# Nanobody substitutions against a Paracoccus pyrroline-5-carboxylate reductase family protein

Target sequence: MRVGLIGATGWLGSALGAGLLARGILAPGELVLLNRSGPQTNYHGHANVAWARDAAELVAQSDVIVVSVRPEDWPGLDLRA

Starting nanobody, numbered sequentially rather than by an antibody scheme: QVQLQESGGGLVQAGGSLRLSCAASGTISSLNFVGWYRQAPGKERELVAGIFFFGLTKYADSVKSRFTISRDNAKNTVYLQMNSLKPEDTAVYYCAAFDLTRDFPEYWGQGTQVTVSS

The two are predicted to dock like this:
């Protein structure tokens, strides 16, 4: 099972991602991250998280997707793929 | 304020079964995760099983196929059915509820002892 998190490094998404990992609710390998600026080297100290390059890749790799951005914060985000 | 009350712990022989209950009082956000954690002496607390508000369940590898988590929304209660119990399952079991919002509020029960004798 993988959970996709859009806006993973934004204020809302970062707090949610940190909480899920810190409480052992999700393992780092069960999280797929998408942010506007692209992949990063780690996520809250975990190097073994998955980063999607775009929305289509995120959708393909995720069983559940959490959207933590508003449309005005990410123009052009398209999840219909 | 949310309060969580565990019940159903006790002493059982290896191979036996127990059913833990976690009854919630007060109001939890509809966006939640409710789980059972356990802590054996000298060990860190670990997630055993949990259930997301959208129904997806999670299990530790060590309990997969032996334990089943379920939720009764009408009773605000989460259950952990524990079958084929082993001495290694001996621990204090804690119910926890996490509000999956920005601040990630968390609520914990007081714990219930489960002891599995060989």

All structures and binding effects described here are computed, and none has been measured.

## The CDR1 and CDR3 loops

Q: Say we engineer F33L and L100G into the binder. Is the prediction a gain, a loss or no real change in binding?

A: A predicted loss. In the starting design, F33 in CDR1 rests against the target's I25, and L100 in CDR3 meets the target's L16. Both substitutions remove greasy surface, and glycine also loosens the backbone. The mutant cannot be placed reliably on the target, and either change could be responsible. The starting design remains the baseline.

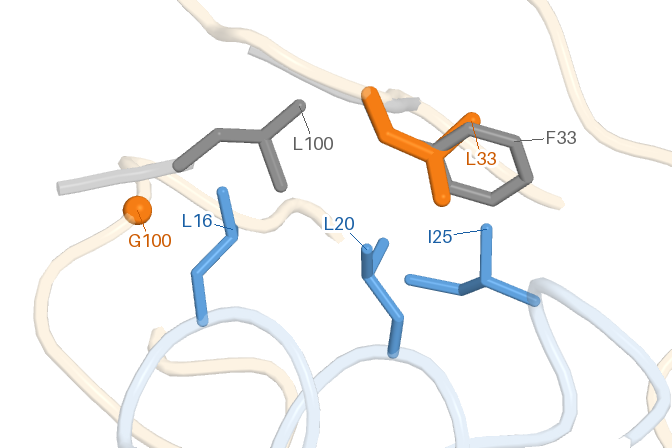
F33L and L100G overlaid on the baseline pose near target L16, L20 and I25, with old side chains gray, new ones orange and target residues blue. The close-ups each come from a single predicted structure, whose polar contacts are dashed; the text goes by what most predictions agree on, which may be fewer bonds.

Q: Could you check whether R102K is predicted to give the target a stronger partner than the baseline?

A: Yes, a stronger partner in the model. R102 in CDR3 lies against the target's W11. K102 keeps the positive charge but gives up that contact, and its backbone hydrogen-bonds to the target's R23. The neighboring binder residue T101 also reaches target L16. Since the new bond comes from the backbone, the benefit may lie in how the loop settles. R102K joins the baseline.

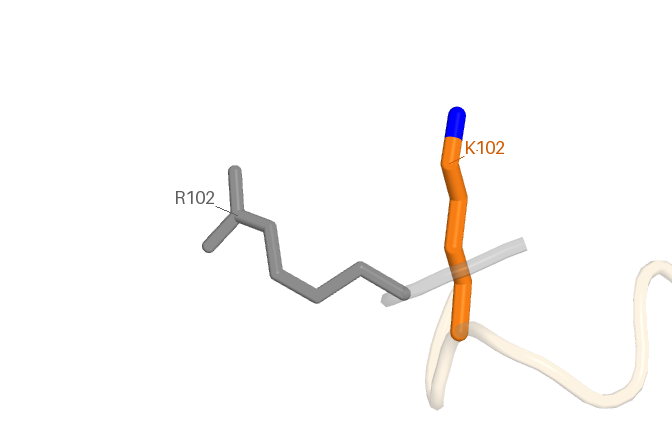
R102K with the old binder overlaid on the new pose, and no target residue near enough to draw.

Q: What would you expect F52P with L100Y to do to binding strength?

A: Probably weaken it greatly. The binder's F52, in CDR2, covers target L20 and I25, while L100 now also sits against I25. Proline removes an aromatic ring and constrains the backbone, and tyrosine brings a hydroxyl toward a greasy patch. Either could be costly, but the mutant has no dependable pose to tell us which. Neither is kept.

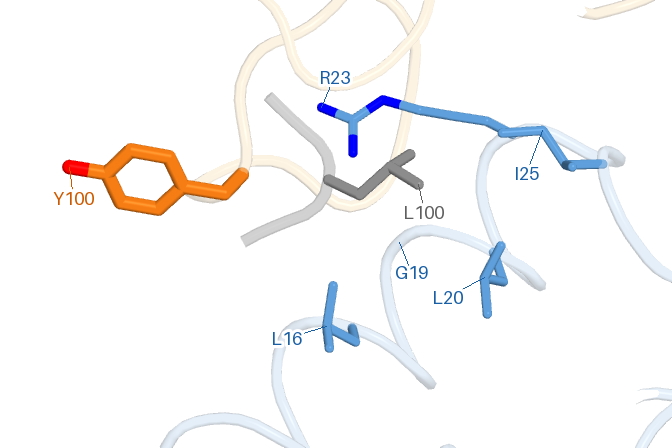
L100Y overlaid on the baseline pose beside target L16, G19, L20, R23 and I25.

Q: I only have budget for mutants predicted to bind better. Does F33L alone qualify?

A: It doesn't; predicted binding drops sharply, and no convincing complex forms in the model. This time the substitution is isolated. Leucine is still hydrophobic, so the contact with target I25 seems to need more than that, perhaps the reach and flat face of phenylalanine.

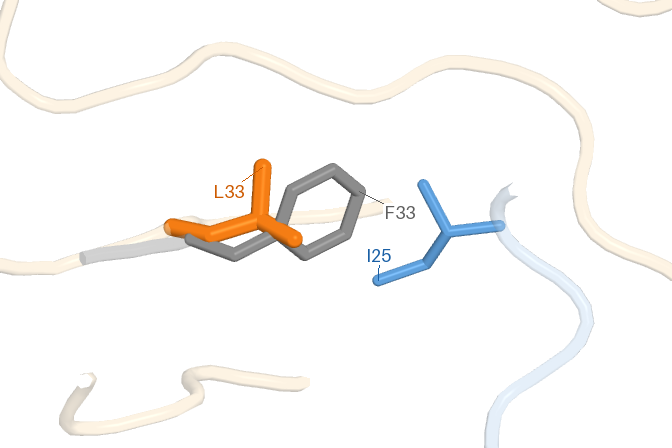
F33L overlaid on the baseline pose next to target I25.

Q: Suppose we introduce L100F and D103G. Gain, loss or no real change?

A: A predicted loss. In the baseline, L100 touches target I25 and the backbone of D103 hydrogen-bonds to target R23. The mutant enlarges one CDR3 residue and makes the other more flexible, which might disturb how the loop sits. Its position on the target is uncertain, so the pair is dropped without a verdict on either member.

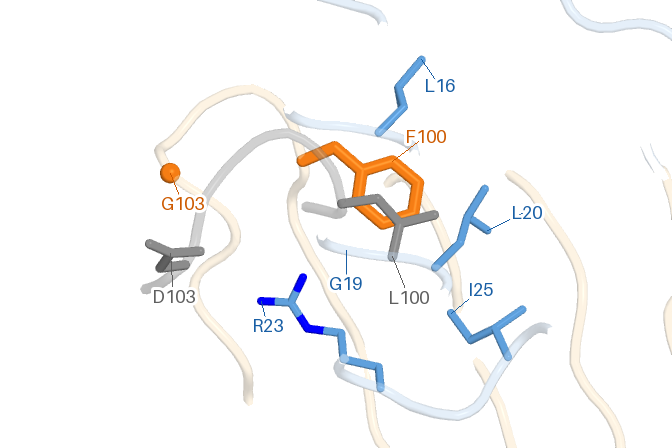
L100F and D103G overlaid on the baseline pose, with target L16, L20, R23 and I25.

Q: Would L56R, L100F and K102G together give the target a stronger partner?

A: No, a much weaker one is predicted. The binder's L56, in CDR2, contacts target M1 and V64, L100 meets I25, and the K102 backbone bonds to R23. Glycine could in principle make the same backbone bond, but it may hold the loop less firmly. With three substitutions and no trustworthy pose, the cause stays open and the baseline stands.

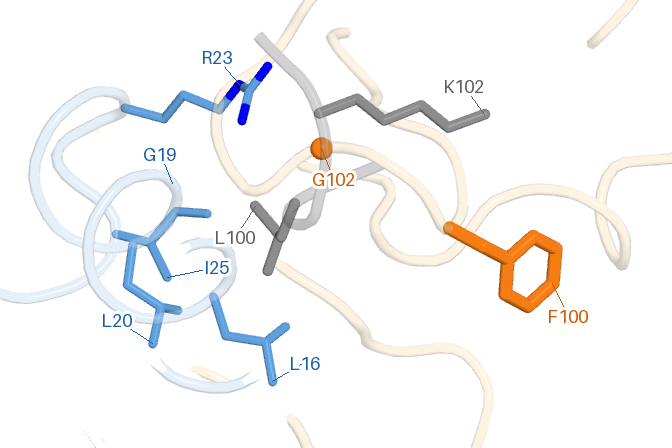
L100F and K102G overlaid on the baseline pose, with target L16, L20, R23 and I25.

## CDR2 and the target surface from M1 to E30

Q: What do you expect F52T to do to binding, if anything?

A: Probably weaken it. The F52 ring spans the target's L20, in a helix, and I25, in a loop. Threonine is short and partly polar, so it is unlikely to cover both, and the model no longer settles on a binding position. F52 stays.

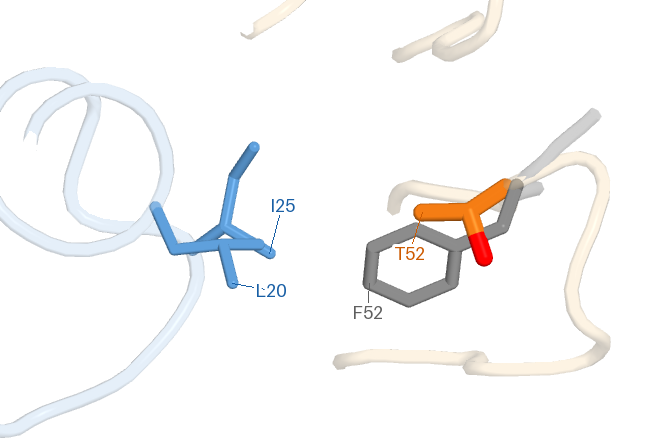
F52T beside target L20 and I25.

Q: On a budget for predicted improvements only, does the combination of F52H, K58M and K102Y qualify?

A: It doesn't; predicted binding falls a long way. K58 in CDR2 is a busy residue. It touches target M1 and L26, hydrogen-bonds to the backbone of I25 and forms a salt bridge with E30. Methionine cannot replace those polar interactions. Meanwhile, histidine makes binder position 52 more polar beside target L20 and I25, and tyrosine adds bulk where the K102 backbone meets target R23. The pose is unresolved, and the blame cannot be divided.

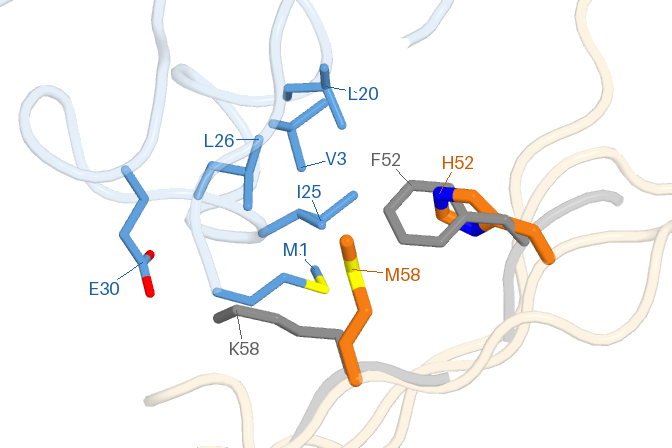
K58M and F52H overlaid on the baseline pose, with target M1, L20, I25, L26 and E30.

Q: Say we make only K58V. Gain, loss or no real change?

A: A large predicted loss, with no reliable placement on the target. Valine is too short to match lysine's reach, and it has no charged tip to offer target E30 or the I25 backbone. This single substitution suggests that hydrophobic contact alone is not enough at binder position 58.

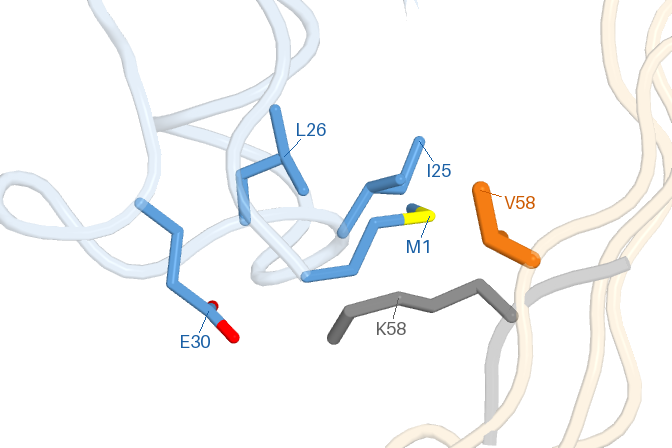
K58V among target M1, I25, L26 and E30.

Q: Could you check whether K58I, F98R and T101Y make a stronger partner than the baseline?

A: No, a far weaker one by prediction. Isoleucine again removes the charge facing target E30. In CDR3, F98 leans on the target's R23, so an arginine there would bring like charges together. T101 fits against target L12 and L16, where tyrosine may be too bulky. All are plausible costs, but no credible pose emerges to separate them, and none of these substitutions is kept.

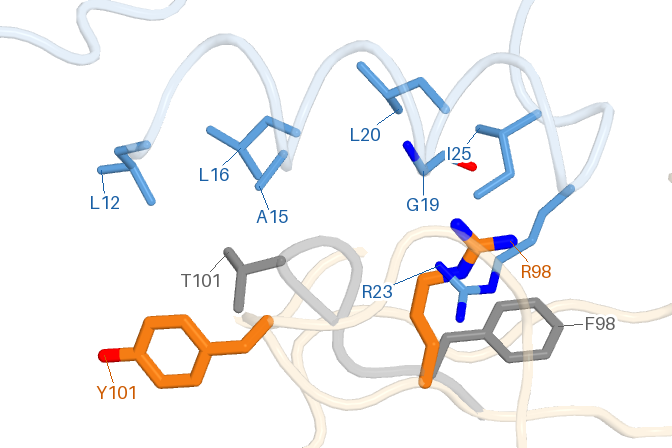
T101Y and F98R overlaid on the baseline pose, with target L12, L16, L20, R23 and I25.

## Around target I25 and the neighboring helix

Q: What would you expect from L100E?

A: Probably much weaker binding. Glutamate might seem a good match for the nearby target R23, but the binder's L100 sits against I25 in largely nonpolar surroundings. Burying a charge there means stripping away its water, which is a likely cost. The model finds no clear way to dock this mutant.

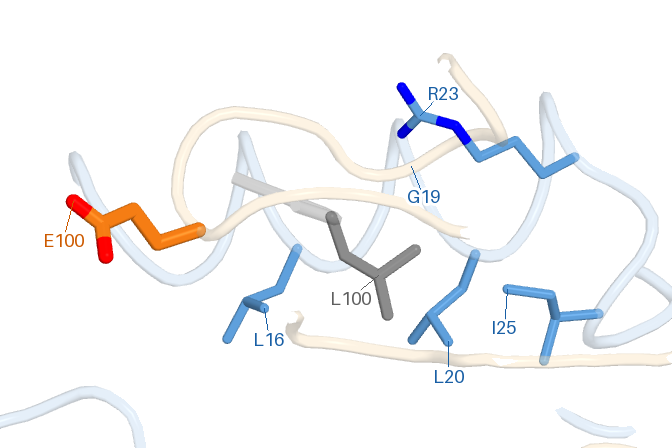
L100E overlaid on the baseline pose, with target L16, L20, R23 and I25.

Q: If only predicted gains are worth the budget, does F33V qualify?

A: It doesn't; computed binding goes down steeply and the pose becomes uncertain. Valine is smaller still than the leucine tried here earlier. Both results suggest that the binder needs the full phenylalanine ring against target I25, so F33 stays.

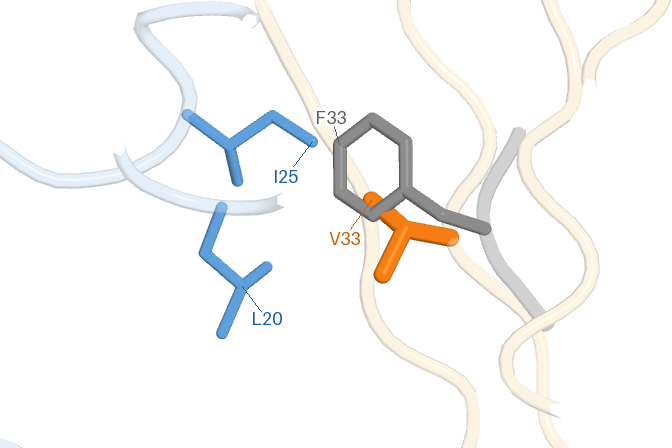
F33V near target L20 and I25.

Q: Say we engineer L56R, K58R and L100F into the binder. Gain, loss or no real change?

A: A predicted gain. Where L100 touches only target I25, F100 spreads across L16, G19, L20, R23 and I25. The target's G19 has no side chain, which may leave room for a ring to lie against the helix. R56 preserves the contacts with target M1 and V64, probably through its long carbon stem. R58 keeps the salt bridge to E30, though not lysine's other contacts.

Elsewhere, the binder's N32 reaches target L16, and F52 adds M1 and L26. Binder L47 leaves target I25, T101 leaves L16, and the K102 backbone bond to R23 disappears. The broader coverage by F100 is an appealing explanation, but L100F and L56R have both appeared in losing mutants, so the credit belongs to the combination. All three substitutions enter the baseline.

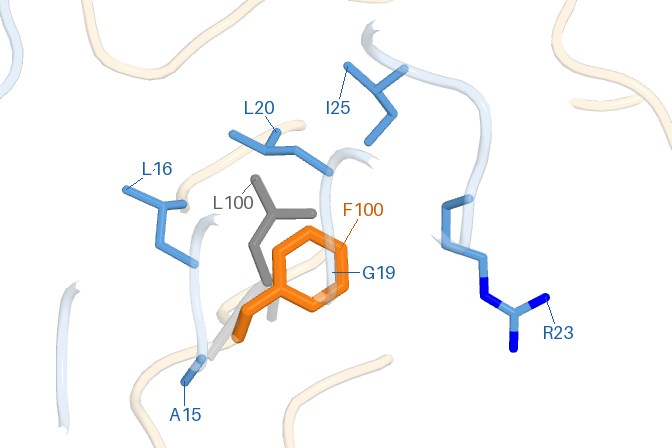
L100F beside target A15, L16, G19, L20, R23 and I25.

Q: Would R56S with F100L give the target a stronger partner?

A: No, a weaker one in the model. S56 only grazes target M1 and loses V64, while L100 keeps just L16 from the patch that phenylalanine covers. The binder shifts: its framework residue Y37 presses against target R23, and F104 in CDR3 meets L16 and G19. Binder N32, F52 and F53 lose their respective contacts with target L16, L26 and V66. The two smaller side chains plausibly leave too much surface uncovered, though their effects cannot be separated. R56 and F100 stay.

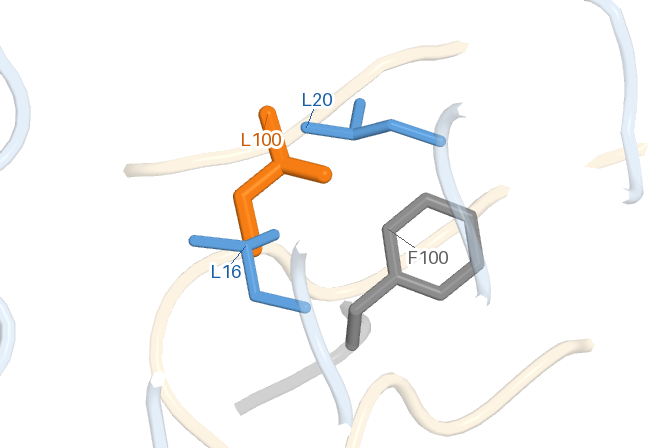
F100L with the old binder overlaid on the new pose, beside target L16 and L20.

## CDR3 and the flanking salt bridge

Q: What would you expect D103G alone to do to the present baseline?

A: Probably strengthen binding. D103 no longer has a consistent target contact, and G103 just brushes the target's L12 and A15. The binder shifts, bringing Y37 against target R23 and F104 against L16 and G19, while N32, F52 and F53 let go of target L16, L26 and V66.

The previous mutant shows the same exchange and fares worse, so those contacts alone do not explain the gain. Removing a charged side chain may let CDR3 lie more comfortably along the helix. D103G is carried forward, and its earlier appearance in a losing pair suggests that context matters.

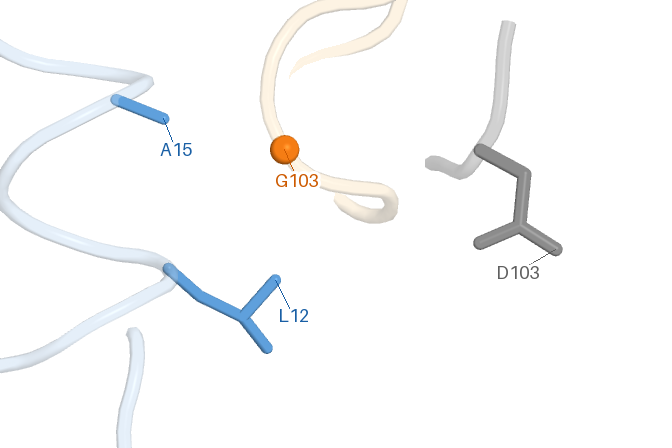
D103G with the old binder overlaid on the new pose, near target L12 and A15.

Q: My budget covers only predicted improvements. Does T101V qualify?

A: It doesn't; predicted binding goes down. Neither threonine nor valine holds a lasting target contact here, but the binder's F104 loses its contact with target R23. The two side chains are similar in shape, so the threonine hydroxyl may help organize CDR3, although the contacts do not show how. T101 stays.

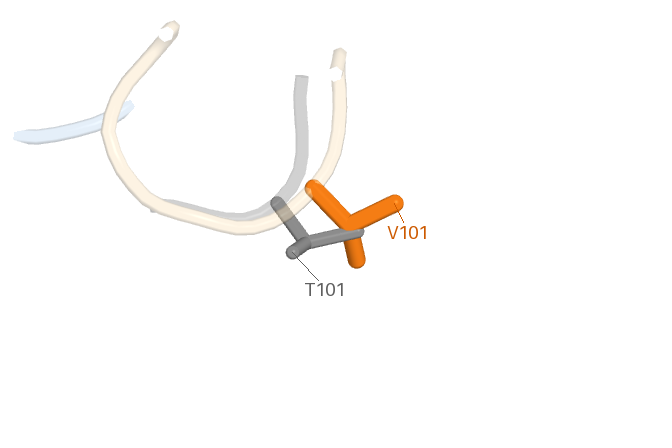
T101V, with no target residue near enough to draw.

Q: Suppose we introduce R58M. Gain, loss or no real change?

A: A large predicted loss, and the mutant has no well-defined pose. In this baseline, R58 both pairs with target E30 and hydrogen-bonds to the I25 backbone. Methionine is long and flexible but cannot stand in for either interaction. Together with K58V, this points to a charged, hydrogen-bonding tip as the important feature. R58 is retained.

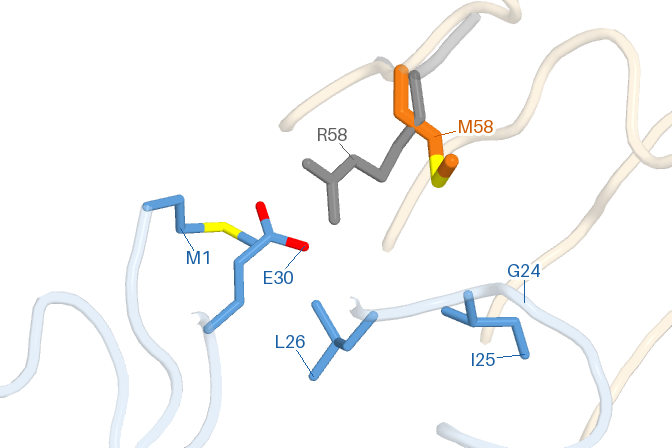
R58M among target M1, G24, I25, L26 and E30.

Q: Could you check whether F100W with P105T gives the target a stronger partner than the baseline?

A: Yes, a stronger partner is predicted. Since the shift in pose, F100 touches target L16 and L20. The larger W100 keeps both and extends to V66 on a target strand, while the binder's F52 regains target L26. Binder position 105 makes no persistent contact as either proline or threonine. Tryptophan may fill the hydrophobic patch better, but removing proline could also relax CDR3, so the gain belongs to the pair. Both are kept.

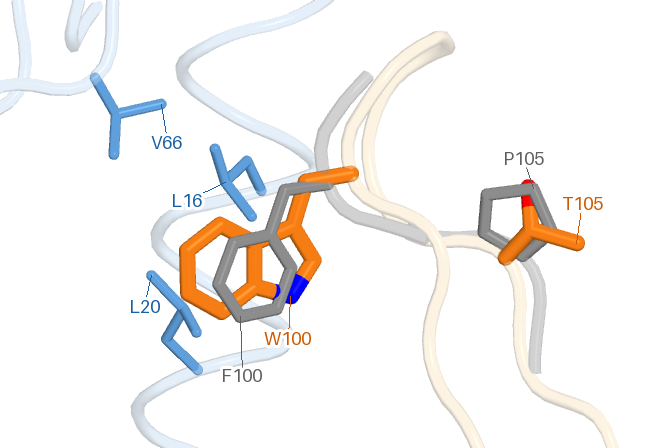
F100W and P105T, with target L16, L20 and V66.

## The whole interface

The best design overall carries L56R, K58R, L100W, R102K, D103G and P105T. It is predicted to bind far better than the starting nanobody, and its interface is modelled with confidence.

Final sequence: QVQLQESGGGLVQAGGSLRLSCAASGTISSLNFVGWYRQAPGKERELVAGIFFFGRTRYADSVKSRFTISRDNAKNTVYLQMNSLKPEDTAVYYCAAFDWTKGFTEYWGQGTQVTVSS

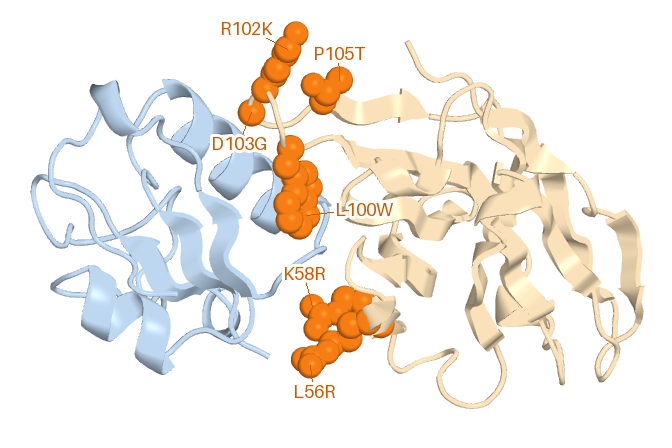
The final complex, with the target pale blue, the binder pale orange and side chains that differ from the start as orange spheres.

The predictions favor aromatic coverage of the target's hydrophobic surface. Binder F33, F52 and F98 gather around target I25, and F52 also reaches M1 and L26. W100 covers target L16, L20 and V66, while F104 lies along the helix from L16 to R23. At the CDR2 edge, F54 meets target M1 and V64, and the long R56 side chain touches M1.

Two charged target residues anchor the polar contacts. E30 favors lysine or arginine at binder position 58, which can also bond to the target's I25 backbone. R23 forms a salt bridge with binder E106, hydrogen-bonds through its backbone to Y37, and lies against Y37, F98, F104 and W108. Within CDR3, the models prefer lysine to arginine at 102, threonine to valine at 101 and, once the other substitutions are in place, glycine at 103.

The predictions argue against shrinking F33, replacing F52 with a small polar residue, putting a negative charge at 100 or making 58 nonpolar. They favor keeping the rings and the salt bridges, and judging each CDR3 substitution in the context of the loop around it.